# Scytalone dehydratase-like protein Arp1 and a nanobody: a step-by-step design log

Target, scytalone dehydratase-like protein Arp1: MPAKVTPEDALYLSAIAFDWADSFDTKSANGQDWDRLRQILAPILNVDYSFLSGPRDESMTAEDFIAFASGENMLGSSLIDTQHLIGASKYNWISETVVQGAHQVRAAHQKYTDSTKATVEAKGHGHALVYIKYSKTGGEWKLCGIKPTMYWSEYNIAKIWGHGG

Starting binder, a nanobody numbered sequentially along the chain shown: QVQLQESGGGLVQAGGSLRLSCAASERPVSDYTMGWFRQAPGREREFLAQINKDGAFLYYAESVKDRTTISRDNAKNTVYLEMNNLNADDTGIYFCAAGRKGFIRRLSKVDYWGQGTQVTVSS

Predicted complex (target, then binder):
Amino acid sequence: MPAKVTPEDALYLSAIAFDWADSFDTKSANGQDWDRLRQILAPILNVDYSFLSGPRDESMTAEDFIAFASGENMLGSSLIDTQHLIGASKYNWISETVVQGAHQVRAAHQKYTDSTKATVEAKGHGHALVYIKYSKTGGEWKLCGIKPTMYWSEYNIAKIWGHGG
Amino acid sequence: QVQLQESGGGLVQAGGSLRLSCAASERPVSDYTMGWFRQAPGREREFLAQINKDGAFLYYAESVKDRTTISRDNAKNTVYLEMNNLNADDTGIYFCAAGRKGFIRRLSKVDYWGQGTQVTVSS
Repeated sequence: MPAKVTPEDALYLSAIAFDWADSFDTKSANGQDWDRLRQILAPILNVDYSFLSGPRDESMTAEDFIAFASGENMLGSSLIDTQHLIGASKYNWISETVVQGAHQVRAAHQKYTDSTKATVEAKGHGHALVYIKYSKTGGEWKLCGIKPTMYWSEYNIAKIWGHGG
Repeated sequence: QVQLQESGGGLVQAGGSLRLSCAASERPVSDYTMGWFRQAPGREREFLAQINKDGAFLYYAESVKDRTTISRDNAKNTVYLEMNNLNADDTGIYFCAAGRKGFIRRLSKVDYWGQGTQVTVSS
């Protein structure tokens, strides 16, 4: 258990974290970006989005996670631009088969009034530590769990995610 | 445990709209992810829509998303389903659903069901 994550594994895990973050940030009208997210997911995930009253499900399928994440009142809206900047990351074995990454994330959001993107309706930015679990499936590392935790937010994050309150 | 009672069903003309209500008792709707399913004759229950505990996450089945709205009124402890441009394929029993998990699209994730209300679409 005290063994460190190897530098080679850390590089692969960081690439998965990038693909996770950029799957939200690089969007197309056809939704092709969600195929990138699907490629990095294990078939079953431990998901905890309770910080925004979202799913808390220890056995969520990858298909259902993508459906949640790509919702129109979530980050799947064509009227919202985002950037999930990943800062420092720390990787630790949490079992014989699972690595957990603790990722510093600053997520910027900007919502527009319409598809021309000429007028900004709202900004909302989150400052977070995102815990991601990774395991090997078929010899490849896959994302098998995720739990964002928010340090604070600024501007109007509630208006970005379609919360009313 | 939460108890759910649907209302607002009945006969609707093709091209018309429906508005269903799901009144909850014993527990507030804000404790659950709330949703709607329907069951056409001889078919499995089909997911239509959900709204999470605080109303922030809305999710619709792809087949109905363009004409369907789910909403919640916590003060009335009630969840609503509106569906427009009805056709004969929308005939069935409509069920209110509640789950403790945040995504109840699968039948196995639903913890509590209402009794259902019949909707019949006529030409």

Everything said here about structure or binding is computed by a model; none of it has been measured in an experiment.

## CDR2 at positions 57 and 56

Step 1 makes the edit F57N in the binder's CDR2. My guess is that F57N weakens binding. In the starting design, F57 lies against the target's F68 and M74, a greasy pair. The model finds no settled position for N57, so that contact is gone. A likely reason is that a small polar side chain is a poor substitute for an aromatic ring beside nonpolar neighbors. The starting design remains the running best.

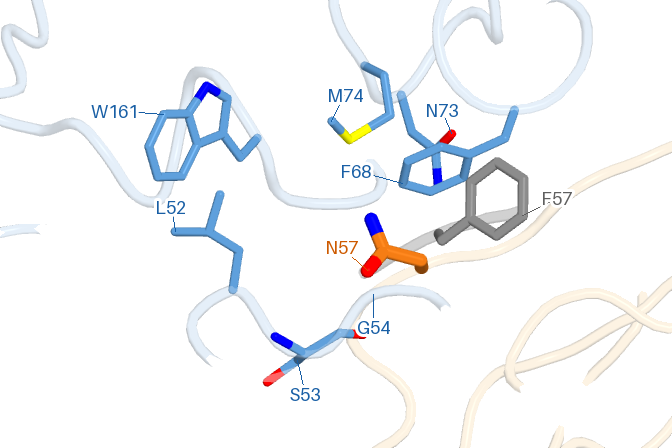
F57N in close-up, with the old side chain in gray, the new one in orange and the target's residues, including F68 and M74, in blue. Here and below, any dashes link polar atoms that lie close in one sampled model; the text counts only contacts that most of the models share.

Step 2 turns to the neighboring CDR2 residue with A56I. It seems that A56I, when placed in the running best, is favorable to predicted binding. The contacts are light both before and after: A56 grazes the target's L52, G162 and H163, while I56 grazes L52, W161 and G162. So small a change does not really explain the gain, though the larger nonpolar side chain may suit the nonpolar L52 and W161. I56 is carried forward in the running best.

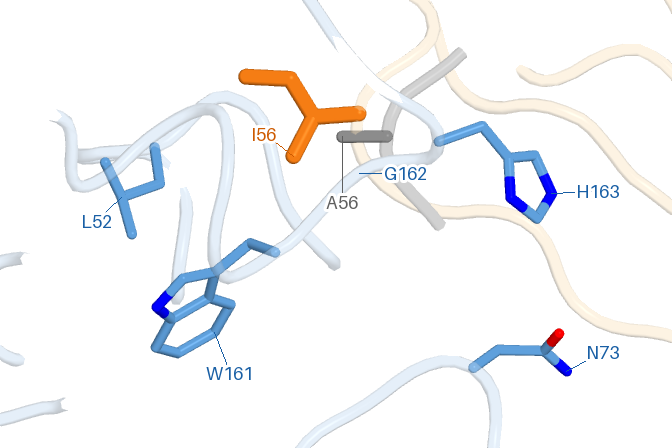
A56I in close-up, with the target's L52, N73, W161, G162 and H163.

Step 3 makes F57N again, this time beside I56. F57N in the binder: likely a much poorer binder than the running best. F57 now touches more of the target than it did at first, resting on G54, F68, M74 and W161. N57 again has no reliable placement and keeps none of this. The inference from step 1 still fits, since the aromatic ring has mostly nonpolar company here that a polar side chain would not replace. The running best keeps F57.

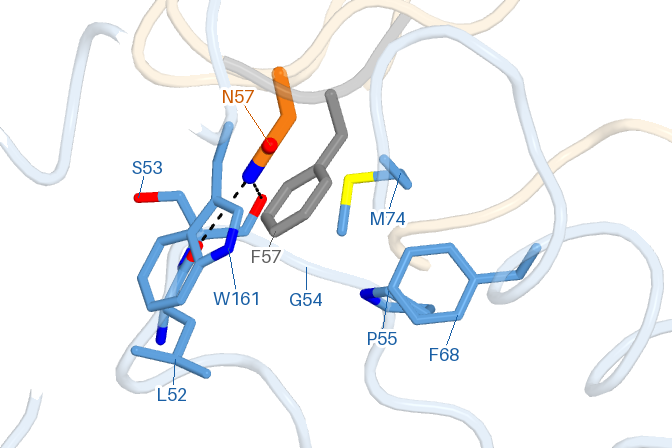
F57N beside I56, with the target's G54, F68, M74 and W161 among the residues drawn.

## The CDR3 stretch at 101 and 102, with CDR2 alongside

Step 4 makes two edits in the binder's CDR3, K101Y and G102M. The K101Y, G102M variant looks like a better binder than the running best, by the model's ranking. Y101 stays against the target's D57, where K101 was. M102 lies on the target's P55 and F68, whereas G102 only grazed P55 and R56.

The whole pose also shifts. The binder's R106 now hydrogen-bonds to the backbone of the target's S59 and rests on T61, and the backbone of I56 hydrogen-bonds to N73. In exchange, D54 loses its hydrogen bond to S53, L58 loses its backbone hydrogen bond to N73, and F57 no longer reaches F68. M102 probably helps by setting a nonpolar side chain on a nonpolar patch, but the two edits came together and neither can be given the credit. Both enter the running best.

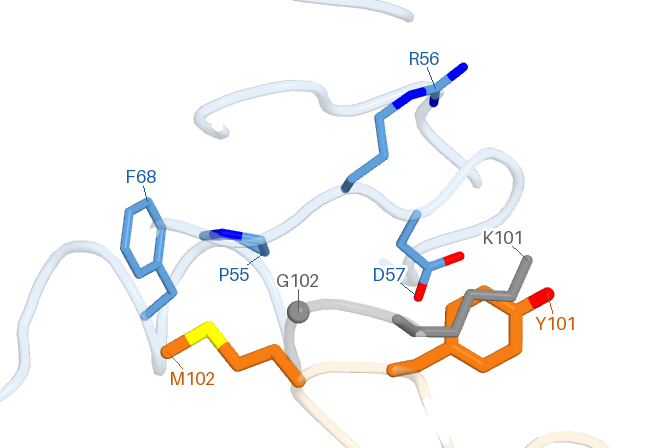
K101Y and G102M in close-up, with the target's P55, R56, D57 and F68.

Step 5 pairs I56G in CDR2 with Y101R in CDR3. Swapped into the running best, the I56G, Y101R change strongly impairs predicted binding to the target. Before it, I56 makes its backbone hydrogen bond to the target's N73 and rests on N73 and H163, while Y101 sits on D57. Neither G56 nor R101 is placed with any certainty. Glycine has no side chain to offer, which may be part of the loss. R101 could in principle attract the acidic D57, yet no such pairing appears. The shares of the two edits cannot be separated, and the running best is unchanged.

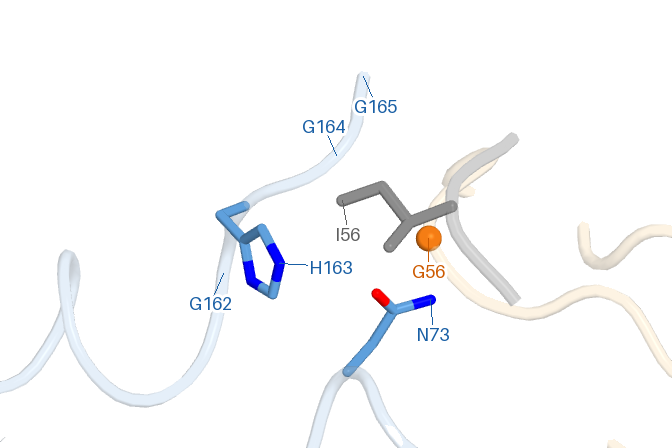
I56G, with the variant laid onto the earlier design's pose, near the target's N73, H163 and neighboring residues.

## CDR2 position 59 at A67

Step 6 is Y59D, also in the binder's CDR2. My guess is that Y59D weakens binding badly. Y59 lies on the target's A67, and D59 makes no lasting contact with the target at all. The plausible cause is the swap of a large aromatic side chain for a small charged one beside a nonpolar alanine. Y59 stays in the running best.

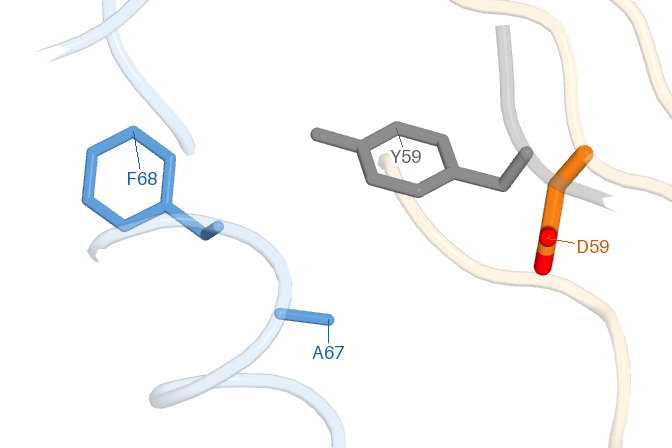
Y59D in close-up, with the target's A67 and F68.

## CDR3 positions 109 and 106 around S59

Step 7 is K109R, in the binder's CDR3. It seems that K109R, when placed in the running best, is unfavorable to predicted binding. K109 forms a salt bridge with the target's D57 and hydrogen-bonds both to S59 and to its backbone. R109 keeps the salt bridge and the backbone hydrogen bond but loses the other one to S59. Both side chains are positively charged, so the lost hydrogen bond is the likelier reason. K109 stays.

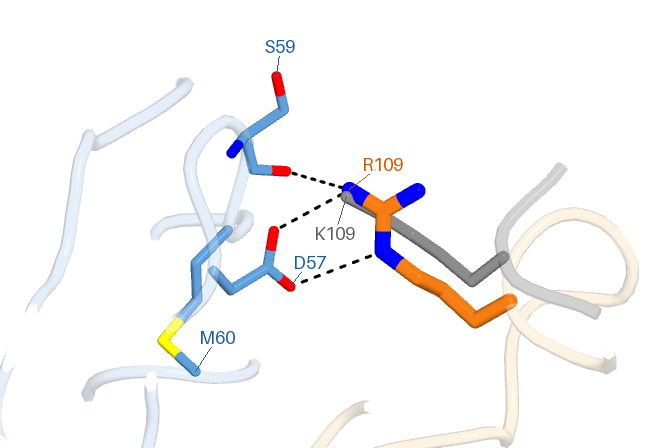
K109R in close-up, with the target's D57, S59 and M60.

Step 8 is R106K, a few residues earlier in CDR3. R106K in the binder: likely a poorer binder than the running best. R106 hydrogen-bonds to the backbone of the target's S59 and rests on T61. K106 still lies on T61 but no longer makes the hydrogen bond. As at 109, the charge is kept and a polar contact is lost, which probably accounts for the drop. The running best keeps R106.

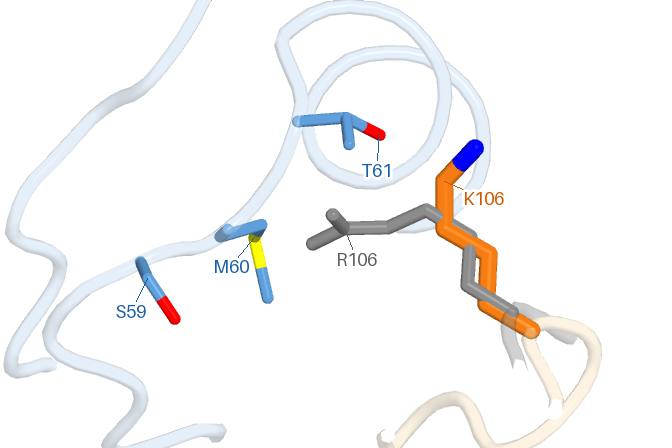
R106K in close-up, with the target's S59, M60 and T61.

## Positions 56 and 101 as a pair

Step 9 combines I56G with Y101P. The I56G, Y101P variant looks like a far worse binder than the running best, as modelled. The contacts at stake are those of step 5: I56 with the target's N73 and H163, and Y101 with D57. Neither new residue is held in a dependable position. Proline is not aromatic, and glycine again brings no side chain, so both sites may suffer. Since I56G is present in both pairs, the effect of changing Y101 remains unresolved. Nothing is carried forward.

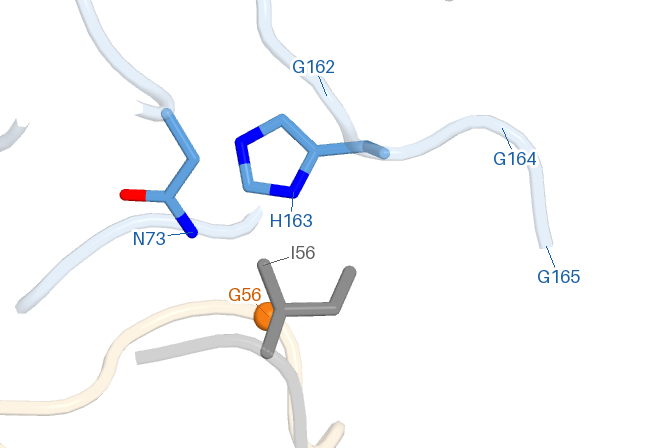
I56G from the pair with Y101P, near the target's N73, H163 and neighboring residues.

## CDR3 positions 105 and 103 against the target's helices

Step 10 is R105S, in the binder's CDR3. Swapped into the running best, the R105S change greatly impairs predicted binding to the target. R105 forms a salt bridge with the target's D64. S105 has no charge to pair with that acid, and the model cannot place it firmly. Loss of the charge pair is the natural inference. R105 stays.

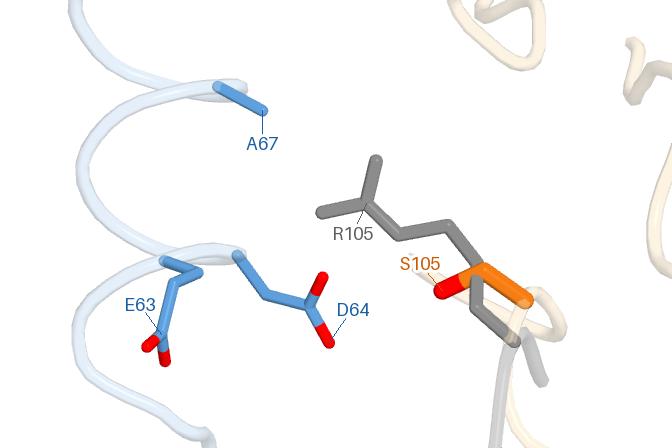
R105S in close-up, with the target's E63, D64 and A67.

Step 11 is F103K, two residues earlier. My guess is that F103K weakens binding severely. F103 has the broadest contact of any single binder residue here, lying against the target's M60, D64, A67 and F68. K103 settles nowhere in particular. Three of those four neighbors are nonpolar, so a charged side chain probably cannot stand in for the ring, even with D64 close by. F103 stays.

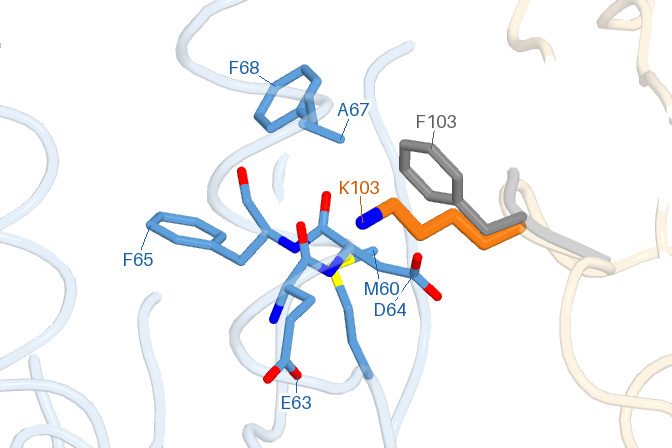
F103K, with the variant laid onto the earlier design's pose, near the target's M60, D64, A67 and F68.

## CDR2 position 57 beside the new CDR3

Step 12 returns to F57N, now with Y101 and M102 in place. It seems that F57N, when placed in the running best, is highly favorable to predicted binding. Since the pose shift of step 4, F57 touches only the target's N73 and M74, no longer F68. N57 just brushes M74, and the backbone hydrogen bond from I56 to N73 disappears. The contacts show only losses, so they do not explain the gain. One possibility is that an aromatic ring without F68 beside it has less to offer, making a polar residue easier to accept. N57 joins the running best.

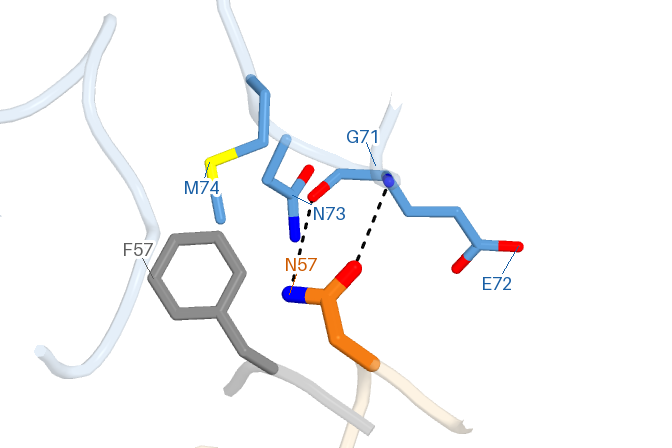
F57N beside Y101 and M102, with the target's N73 and M74 among the residues drawn.

## Charge and ring at 105, 54 and 101

Step 13 is R105K. R105K in the binder: likely a poorer binder than the running best. R105 pairs with the target's D64, whereas K105 forms its salt bridge with E63 instead. Charge is kept, so the change of partner may be what costs. The loss is smaller than the one seen with serine. R105 stays.

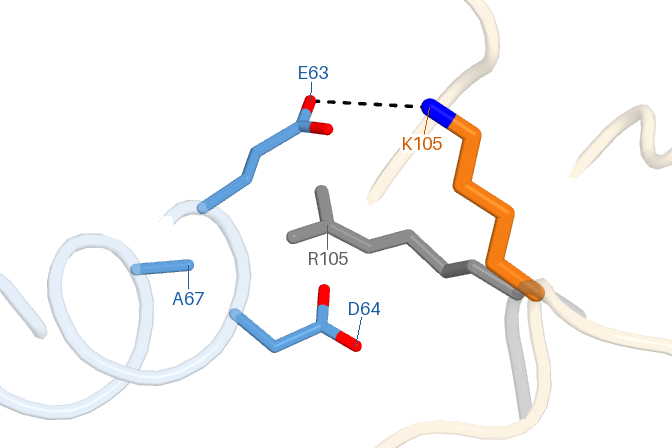
R105K in close-up, with the target's E63, D64 and A67.

Step 14 is D54N, in the binder's CDR2. The D54N variant looks like neither a better nor a worse binder than the running best, as predicted. D54 grazes the target's H163 and G164, and N54 grazes N73. With so little contact either way, the negative charge probably does no real work here. The running best keeps D54.

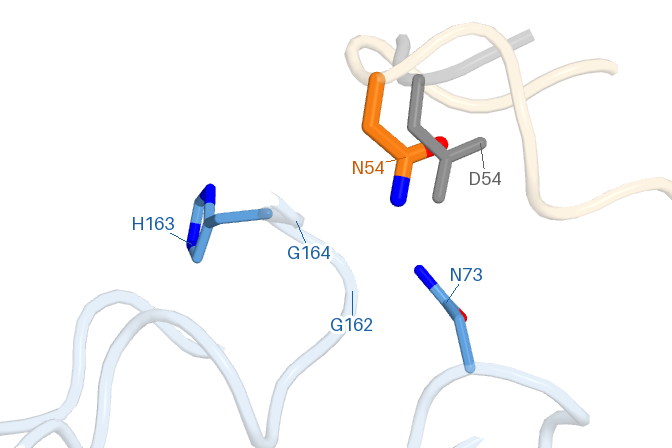
D54N in close-up, with the target's N73, G162, H163 and G164.

Step 15 is Y101F, in CDR3. Swapped into the running best, the Y101F change does not noticeably alter predicted binding to the target. Both side chains rest on the target's D57. They differ only by a hydroxyl group, which therefore seems dispensable. Y101 stays.

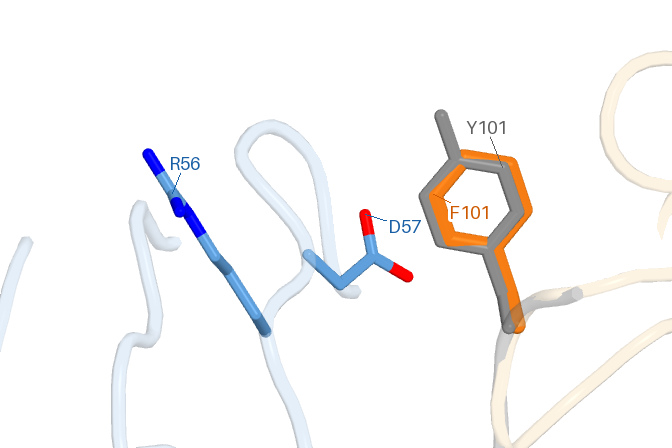
Y101F in close-up, with the target's R56 and D57.

Step 16 joins I56Q in CDR2 to R105K in CDR3. My guess is that I56Q with R105K weakens binding. I56 now only grazes the target's N73, and Q56 does the same. K105 again pairs with E63 rather than D64. R105K was unfavorable alone in step 13, so it may account for the result, though any part played by Q56 is not isolated. The running best is unchanged.

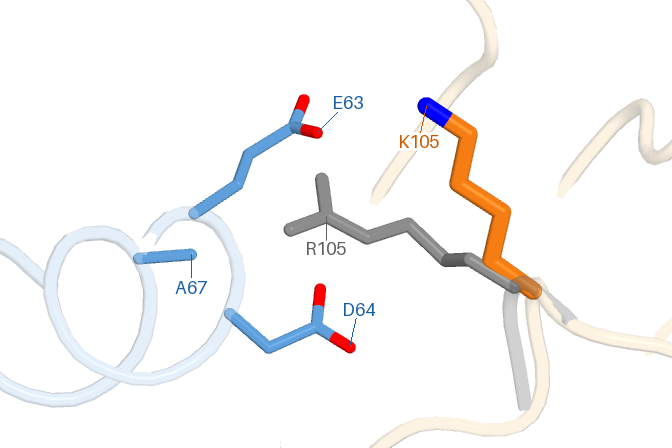
R105K from the pair with I56Q, with the target's E63, D64 and A67.

## The final design and what this target wants

The best design overall is the one from step 12, carrying A56I, F57N, K101Y and G102M, and it is predicted to bind far better than the start: QVQLQESGGGLVQAGGSLRLSCAASERPVSDYTMGWFRQAPGREREFLAQINKDGINLYYAESVKDRTTISRDNAKNTVYLEMNNLNADDTGIYFCAAGRYMFIRRLSKVDYWGQGTQVTVSS

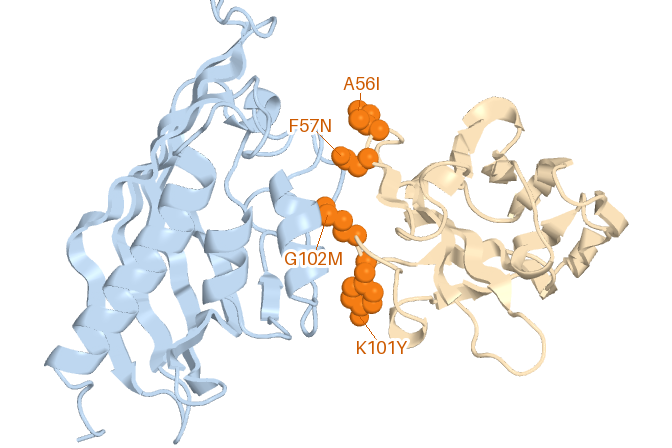
The whole final complex, with the target in pale blue, the binder in pale orange and the side chains that differ from the start as orange spheres.

The predictions favor a binder that meets this target mainly through CDR3, with Y59 of CDR2 in support. Positions 103 and 59 call for large aromatic side chains over the target's A67, with F103 also reaching F68; the charged replacements tried there were heavily penalized.

Around that nonpolar center, the predictions favor specific positive charges. Arginine suits 105, facing D64; lysine is weaker and serine much weaker. Arginine also suits 106, near S59 and T61, while lysine suits 109, near D57 and S59. Exchanging arginine and lysine is best avoided at all three, because like charge did not preserve the predicted binding.

At 101, tyrosine and phenylalanine serve equally well against D57. Methionine at 102 covers P55 and F68, but its benefit was never separated from that of Y101. Isoleucine at 56 was favored over alanine early on; glycine there is suspect, though it was only tried alongside changes at 101. Position 54 tolerates losing its charge.

Position 57 carries the broadest lesson. Asparagine was unfavorable there until CDR3 changed and the pose shifted, and then strongly favorable. An edit's predicted value belongs to the design around it, so a rejected edit can merit another try once its surroundings change.